# Shaping a minibinder against a phosphohistidine phosphatase

The target is a bacterial phosphohistidine phosphatase, an enzyme that removes phosphate groups from histidine side chains.

Target sequence: MSAKELILVRHAKSSWKNMGLDDHDRPLNERGRRNAPEMGEKLKRQGINPDIVFTSTALRAVATAKIICEKLCFPFDQIIHETGMYHADVSEWLGFIGGLDDQWGSVMAFGHNPGLTELVTDVWGLPVANIPTCGVVSLTFSRKVWAEAVLAGPVTASFDYPKNKSAVPKVLA

Starting minibinder, 64 residues: MPRPSSVFRLPARMVRFLLRMMGWRVAEPRREDGYTVLDAVSRRGYRLRVYVSSRDWAYVYTLN

The two are predicted to dock like this:
């Protein structure tokens, strides 16, 4: 049976140096531009191969998604920009998941804290204190319907991030 | 009861909350033989019935 897979990514580190920009338009900083390709390589080695990719419309999220998708060989013009992901809270994340096509087996989404951290802790009780910038939570589920997958909870969960010294993601569940 | 599609531990209030947040319409909870019963319909007409025991064991049935 095919499993559902949800790959949740917090955008890479952004710059506060340009005081004239709205939050939505803040670019990646130098560290973010370095960390995003590194995480893309890590995800490729982990065999991450999404059917569909969504991103918050924030510039920092779009930039992170493009860099990581380049490493994964996912076409840029197929990345879906989702306005509801900009600073989405837990209820907005659940609405997003509830709207996913049940034919999609592997979904990757780029978003923001605190909503990303709260989603995985509040809904599934995963032991993650904080998802850092460019941090990735990868979840697999045994159900074929996204709503049932959420209710039953992940059968596996792992966590990776730029400063993880291990060659493999941390096992959460 | 017939074989459920899913079995997991989750309180009825959380099942209802999560389904509603995912855009499902959930009927008013009812009691049946010691279970709280939730009937839910997605926007696309997909139907679930969830029985939740007093000890928070949830049994999910696909109705279509």
């Amino acid at each position: 049976m095919s499993a559902k897979e949800l790959i949740l990514v917090r955008h890479a580190k952004s710059s506060w140096k340009n005081m004239g920009l709205d939050d939505h338009d803040r670019p990646l900083n130098e560290r973010g531009r370095r960390n995003a390709p590194e995480m893309g390589e890590k995800l490729k080695r982990q065999g991450i191969n999404p059917d569909i990719v969504f991103t918050s419309t924030a510039l920092r999220a779009v930039a992170t998604a493009k860099i990581i998708c380049e490493k994964l060989c996912f076409p840029f013009d197929q990345i879906i920009h989702e306005t509801g992901m900009y600073h989405a809270d837990v209820s907005e994340w659940l609405g997003f998941i509830g709207g996913l096509d049940d034919q999609w087996g592997s979904v990757m989404a780029f978003g923001h804290n605190p909503g990303l951290t709260e989603l995985v802790t509040d809904v599934w009780g995963l032991p993650v204190a904080n998802i850092p910038t460019c941090g990735v939570v990868s979840l697999t589920f045994s159900r074929k319907v996204w709503a049932e997958a959420v209710l039953a909870g992940p059968v596996t969960a792992s966590f990776d991030y730029p400063k993880n010294k291990s060659a493999v993601p941390k096992v959460l569940a | 009861m017939p074989r459920p599609s899913s079995v997991f531990r989750l309180p009825a209030r959380m099942v209802r909350f999560l389904l509603r947040m995912m855009g499902w319409r959930v009927a008013e909870p009812r009691r049946e033989d010691g279970y709280t019963v939730l009937d839910a319909v997605s926007r696309r007409g997909y139907r679930l019935r969830v029985y939740v025991s007093s000890r928070d064991w949830a049994y999910v049935y696909t109705l279509n």

The site on the target is mostly helical. It brings together a stretch from V90 to G99, the pair V123 and W124, and a stretch from A147 to A152, with loop residues R143 and V145 alongside.

All structures and binding outcomes here are computed rather than measured. Each variant is made from the best design so far and compared with it, and every replacement is in the binder.

## The first strand and the helix

Q: Binder F8, on the first strand, rests against target L151 and A152. What does F8->Q do?

A: It is predicted to diminish binding greatly. The binder no longer finds a convincing position, probably because a polar amide is a poor substitute for a ring on these nonpolar side chains.

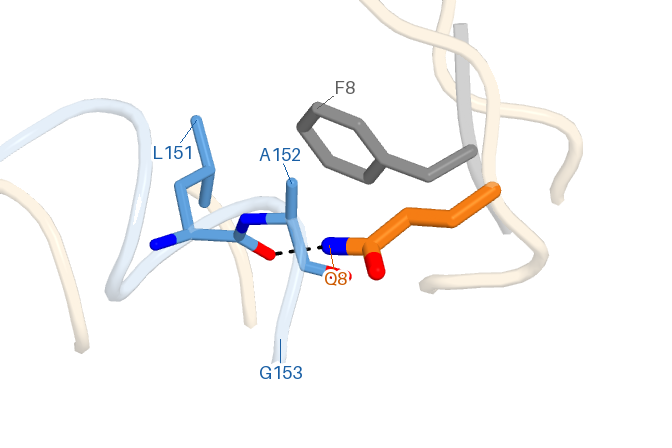
F8->Q, with the old side chain in gray, the new one in orange, and target L151, A152 and G153 in blue. Throughout, dashed lines are the polar contacts of just the one model drawn; the text counts only contacts that most of the models share.

Q: F17, in the binder's helix, has no lasting contact with the target. How does F17->W fare?

A: It comes out ahead in the prediction and is carried forward. W17 lies against target L94, although binder M22 loses touch with target L151. The larger ring seems to reach hydrophobic surface that phenylalanine leaves uncovered.

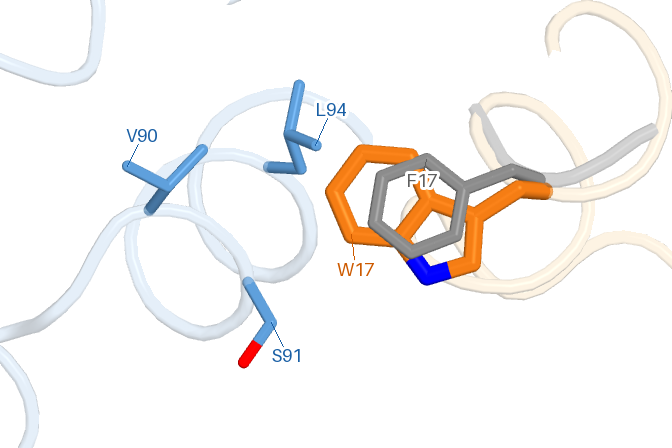
F17->W beside target V90, S91 and L94.

Q: Binder S6, on the first strand, forms a hydrogen bond with target R143. What follows from S6->E?

A: Computed binding goes down sharply, and no reliable arrangement of the complex emerges. Glutamate could in principle pair with arginine, but target E148 is also nearby and may repel the longer, negative side chain.

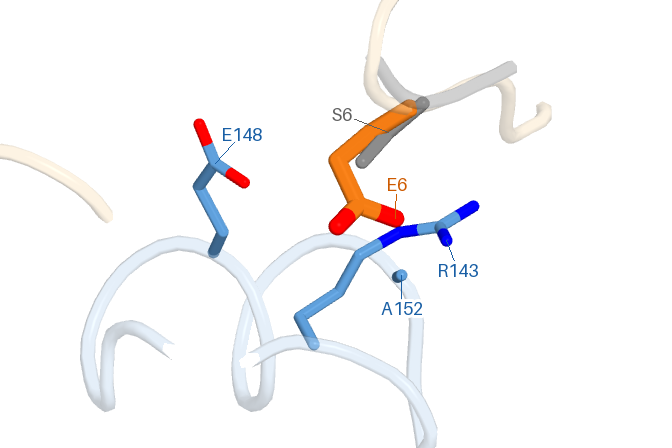
S6->E, overlaid on the earlier design's pose, with target R143, E148 and A152.

## The sheet facing target V145 and E148

Q: Binder loop residue R43 grazes target G98 and G99, while Y46, on the binder's fourth strand, leans on target V145. What happens with R43->F and Y46->K together?

A: The pair is strongly disfavored by the calculation. F43 finds no stable partner, and K46 trades the V145 contact for a salt bridge with target D102. Binder M22 regains target L151, while binder L18 loses target V123. The salt bridge may not repay the lost packing, but neither replacement can be blamed alone.

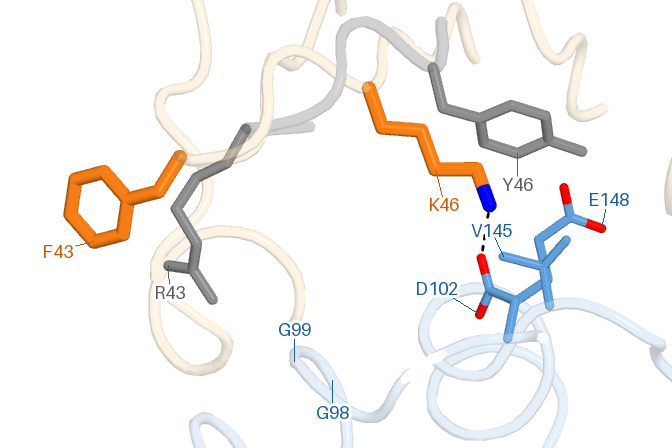
R43->F and Y46->K with target G98, G99, D102, V145 and E148.

Q: Binder L48, also on the fourth strand, sits against target E148. What is the effect of L48->N?

A: It is predicted to be very harmful. The binder's placement becomes uncertain, so there are no contacts to explain why. One possibility is that the amide sheds water here without finding hydrogen bonds in return.

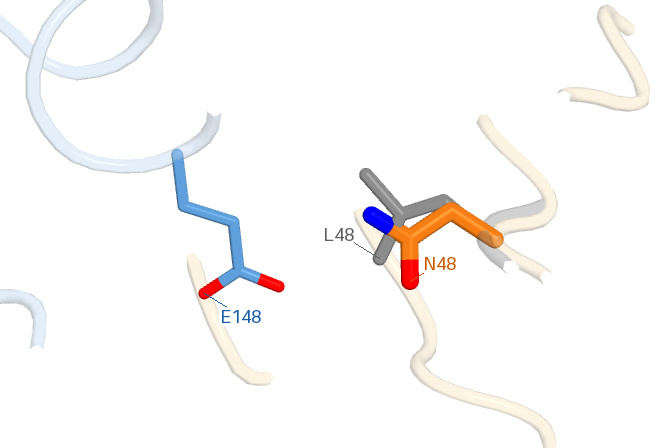
L48->N, overlaid on the earlier design's pose, with target E148.

Q: On the binder's fifth strand, T62 makes a hydrogen bond to target E148. How does T62->P compare?

A: It is predicted to boost binding, and joins W17 in the best design so far. Proline gives up the hydrogen bond and only brushes E148. The contacts do not explain the gain.

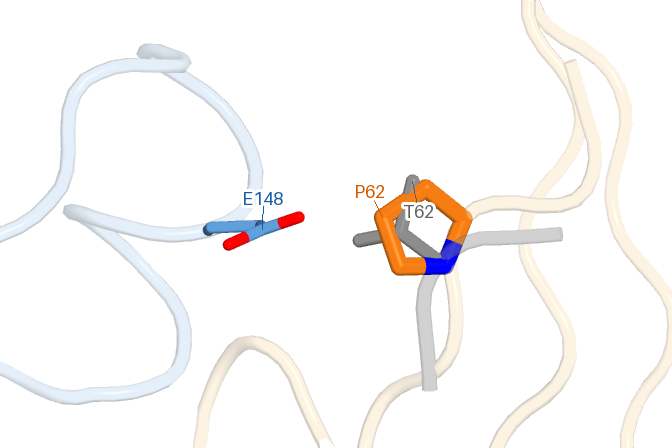
T62->P next to target E148.

## The surfaces around target L151 and L94

Q: The ring of binder F8 still covers target L151 and A152. What does F8->W do?

A: This variant comes out far behind in the prediction, with no dependable placement on the target. Tryptophan is aromatic too, so the position probably selects for size and shape as well as nonpolar character.

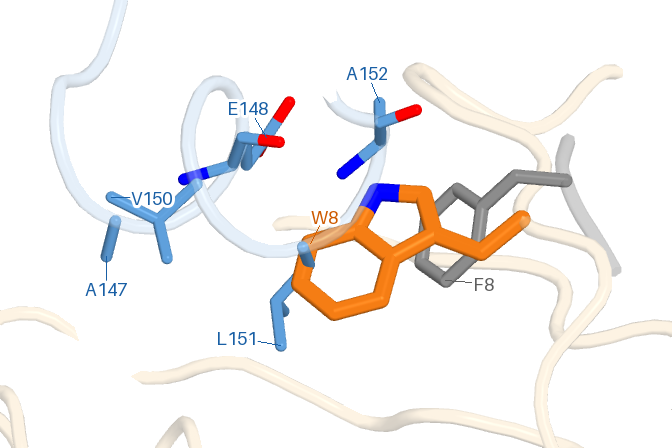
F8->W, overlaid on the earlier design's pose, with target A147, E148, V150, L151 and A152.

Q: Binder L10, in a loop, makes only glancing contact with target L151. What comes of L10->F?

A: Computed binding goes down steeply. F10 merely skims target V123 and L151. Elsewhere, binder S6 loses its hydrogen bond to target R143, and binder V15 and V60 part from target L151 and E148, respectively. The rigid ring may nudge the binder out of position.

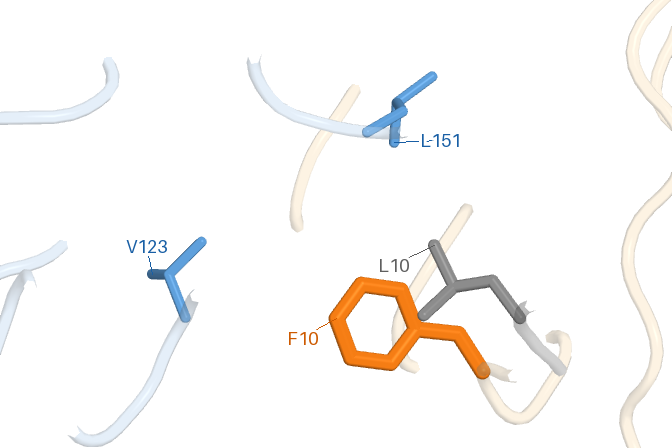
L10->F near target V123 and L151.

Q: M21, in the binder's helix, nestles against target S91 and L94, and its backbone hydrogen-bonds to that of target G95. How does M21->I fare?

A: The calculation disfavors it heavily and cannot place the binder with confidence. Isoleucine branches next to the backbone, which may obstruct the close approach that slender methionine allows.

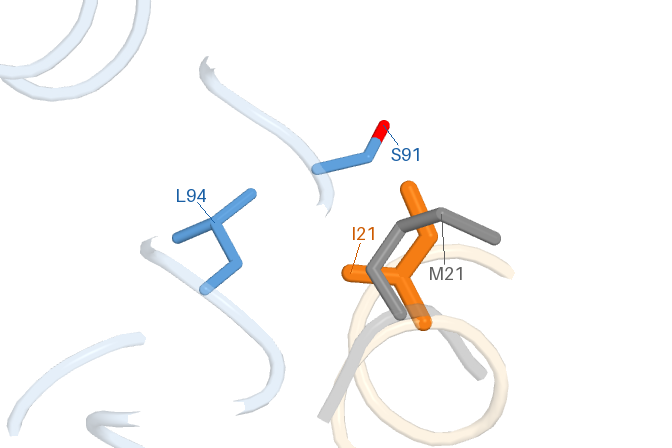
M21->I with target S91 and L94.

Q: Binder L10 lightly touches target L151, and binder V60, on the fifth strand, contacts target E148. What happens with L10->R and V60->L together?

A: The pair is favored by the calculation, and both are carried forward. R10 lies along target L151 and hydrogen-bonds to the backbone of target V123, V150 and L151, while L60 keeps the E148 contact. Binder Y46 now meets target V145 and hydrogen-bonds to E148, whereas binder S5 and S6 lose their bonds to E148, and S6 its bond to target R143. Arginine's ability to reach backbone carbonyls is a plausible cause, but its share cannot be separated from that of L60.

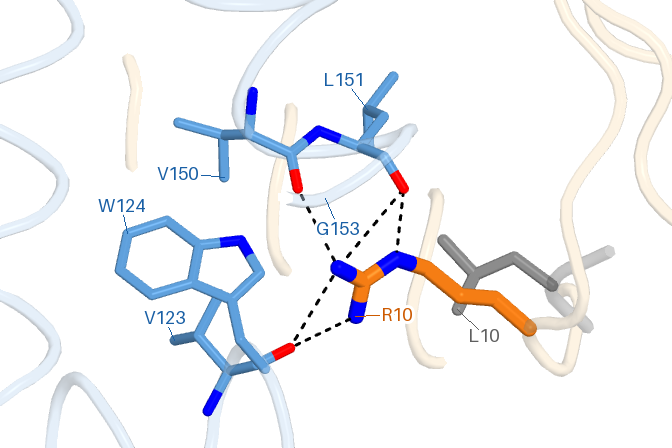
L10->R among target V123, W124, V150, L151 and G153.

## Between target L94 and the helix bearing A147 and E148

Q: M22, in the binder's helix, fits among target L94, G98, A147 and V150, and binder P62 grazes target E148. What do M22->I and P62->N do together?

A: They are predicted to diminish binding markedly. I22 keeps the other contacts but misses V150, N62 still only grazes E148, and binder V15 loses target L151. Isoleucine's shorter reach may matter, though N62 could also contribute.

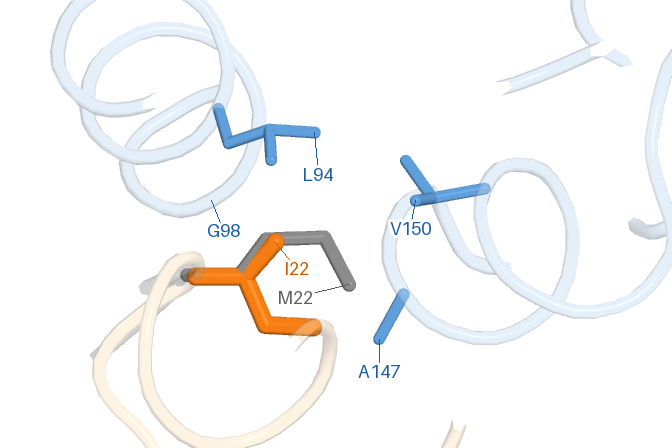
M22->I with target L94, G98, A147 and V150.

Q: With binder M22 in that same pocket, what does the single replacement M22->L do?

A: It comes out well behind in the prediction, by a large margin. L22 touches all of methionine's partners plus target I97, yet binder V15 again loses target L151. A branched side chain may fit here only by shifting the binder's helix.

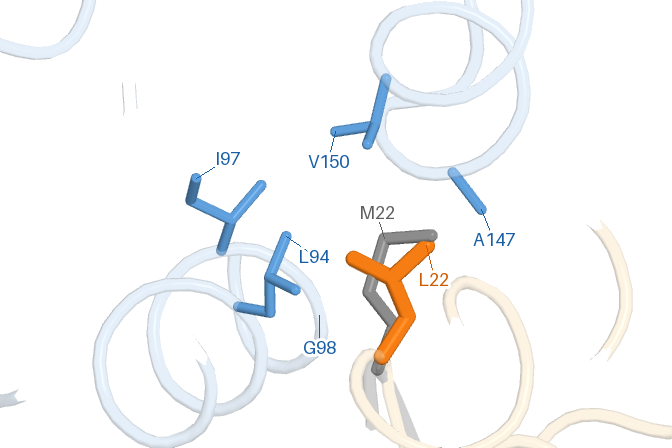
M22->L with target L94, I97, G98, A147 and V150.

Q: Binder L48 lies against target E148. What is the effect of L48->A?

A: It is predicted to be harmless but no real help, so L48 stays. A48 has no lasting target contact. Binder S5 swaps its backbone hydrogen bond with target R143 for a bond to E148, and binder S6 touches and bonds to R143. Binder V15 and Y46 lose target L151 and V145, respectively. Leucine's bulk seems dispensable, which points to polarity as the trouble with asparagine.

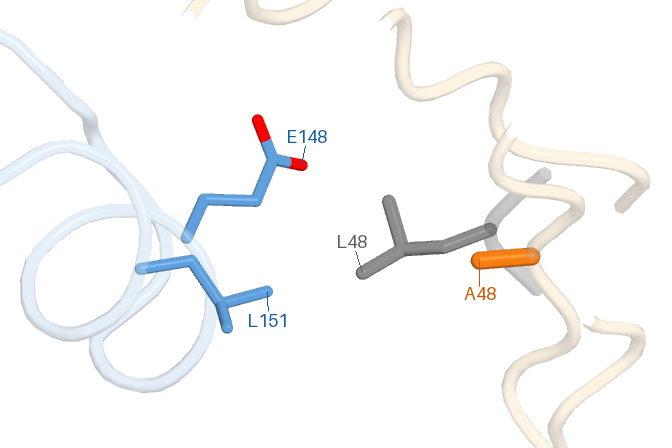
L48->A near target E148 and L151.

Q: V15, in the binder's helix, touches target L151. How does V15->I compare?

A: Computed binding is about unchanged, and V15 is retained. I15 holds the same contact, while binder R10 no longer lies along L151. The extra carbon may simply redistribute packing around that leucine.

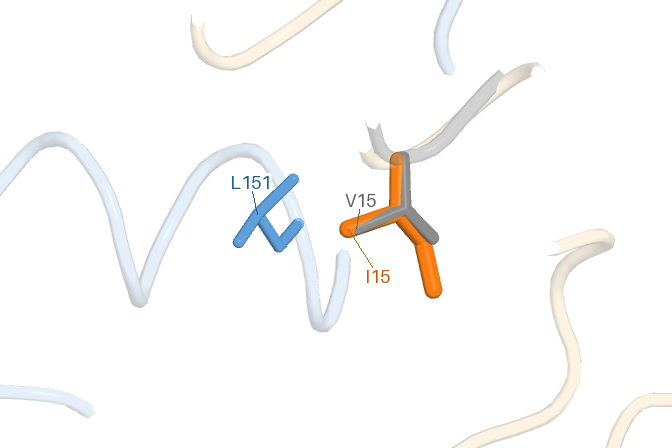
V15->I beside target L151.

Q: Binder M22 spans target L94, G98, A147 and V150. What follows from M22->H?

A: The replacement is predicted to be severely harmful, leaving the binder without a well-defined position. A rigid, polar ring probably suits neither the shape nor the chemistry of this nonpolar pocket.

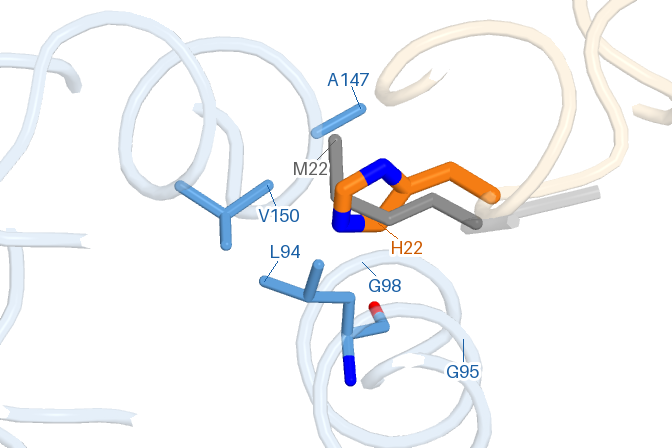
M22->H with target L94, G95, G98, A147 and V150.

## Around target V150, L151 and A152

Q: Binder F8 presses on target L151 and A152. What does F8->M do?

A: Computed binding goes down a long way. M8 touches the same residues, but binder R10 loses its bonds to the backbone of target V123 and V150. The binder's first strand also changes partners: S6 and the V7 backbone bond to target R143, while S5 switches from R143 to target E148. Phenylalanine's flat ring may hold the strand and adjoining loop in place better than a flexible chain does.

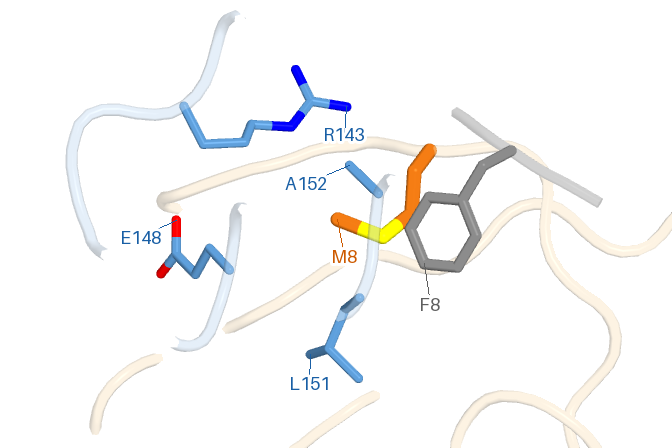
F8->M with target R143, E148, L151 and A152.

Q: Binder M22 reaches target L94 and G98 on one helix and A147 and V150 on another. How does M22->V fare?

A: It is strongly disfavored by the calculation. V22 keeps these partners, but binder R10 loses its bond to the backbone of target V150. As with leucine, a shorter, branched side chain may reach the pocket only at a cost to the fit elsewhere.

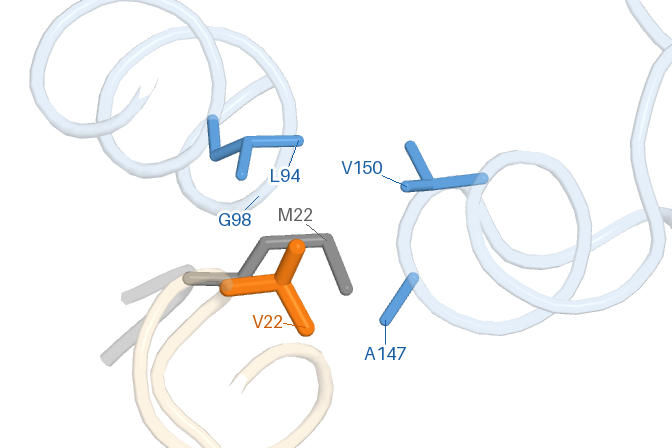
M22->V with target L94, G98, A147 and V150.

Q: Binder F8 covers target L151 and A152, while binder R10 rests on L151 and bonds to the backbone of target V123, V150 and L151. What happens with F8->W and R10->E together?

A: The variant comes out far behind in the prediction, with no trustworthy bound structure. Glutamate cannot donate arginine's hydrogen bonds, but W8 is already strongly disfavored alone, so the cost of E10 is unknown.

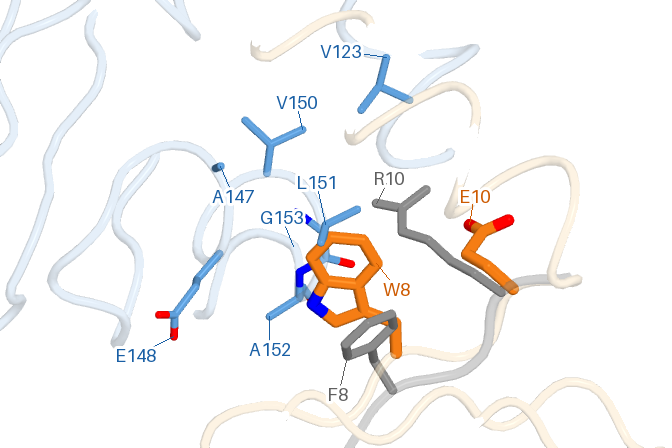
F8->W and R10->E, overlaid on the earlier design's pose, with target V123, A147, E148 and V150 through G153.

## The whole interface

The best design overall carries L10->R, F17->W, V60->L and T62->P. It comes out far ahead of the start in the prediction, and its interface is modelled with confidence.

Its sequence: MPRPSSVFRRPARMVRWLLRMMGWRVAEPRREDGYTVLDAVSRRGYRLRVYVSSRDWAYLYPLN

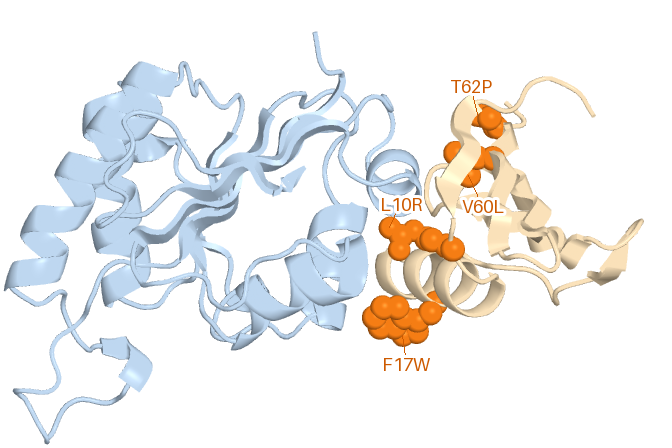
The final complex, with the target in pale blue, the binder in pale orange, and side chains that differ from the start as orange spheres.

The predictions favor a binder that covers target L94 and L151 with closely fitted nonpolar side chains. On the binder, that means phenylalanine at 8, tryptophan at 17 and unbranched methionines at 21 and 22, supported by L18, L19 and W24. Valine and isoleucine serve about equally at 15.

Around this core, they favor binder R10 bonding to the target's backbone, a gain seen only together with L60. Facing target E148, the preferred binder keeps Y46, accepts leucine or alanine at 48, and has proline at 62.

The calculation argues against glutamate at binder position 6, phenylalanine at 10 and asparagine at 48. Above all, it argues against treating hydrophobic residues as interchangeable at 8, 21 and 22, where even similar side chains greatly diminish predicted binding.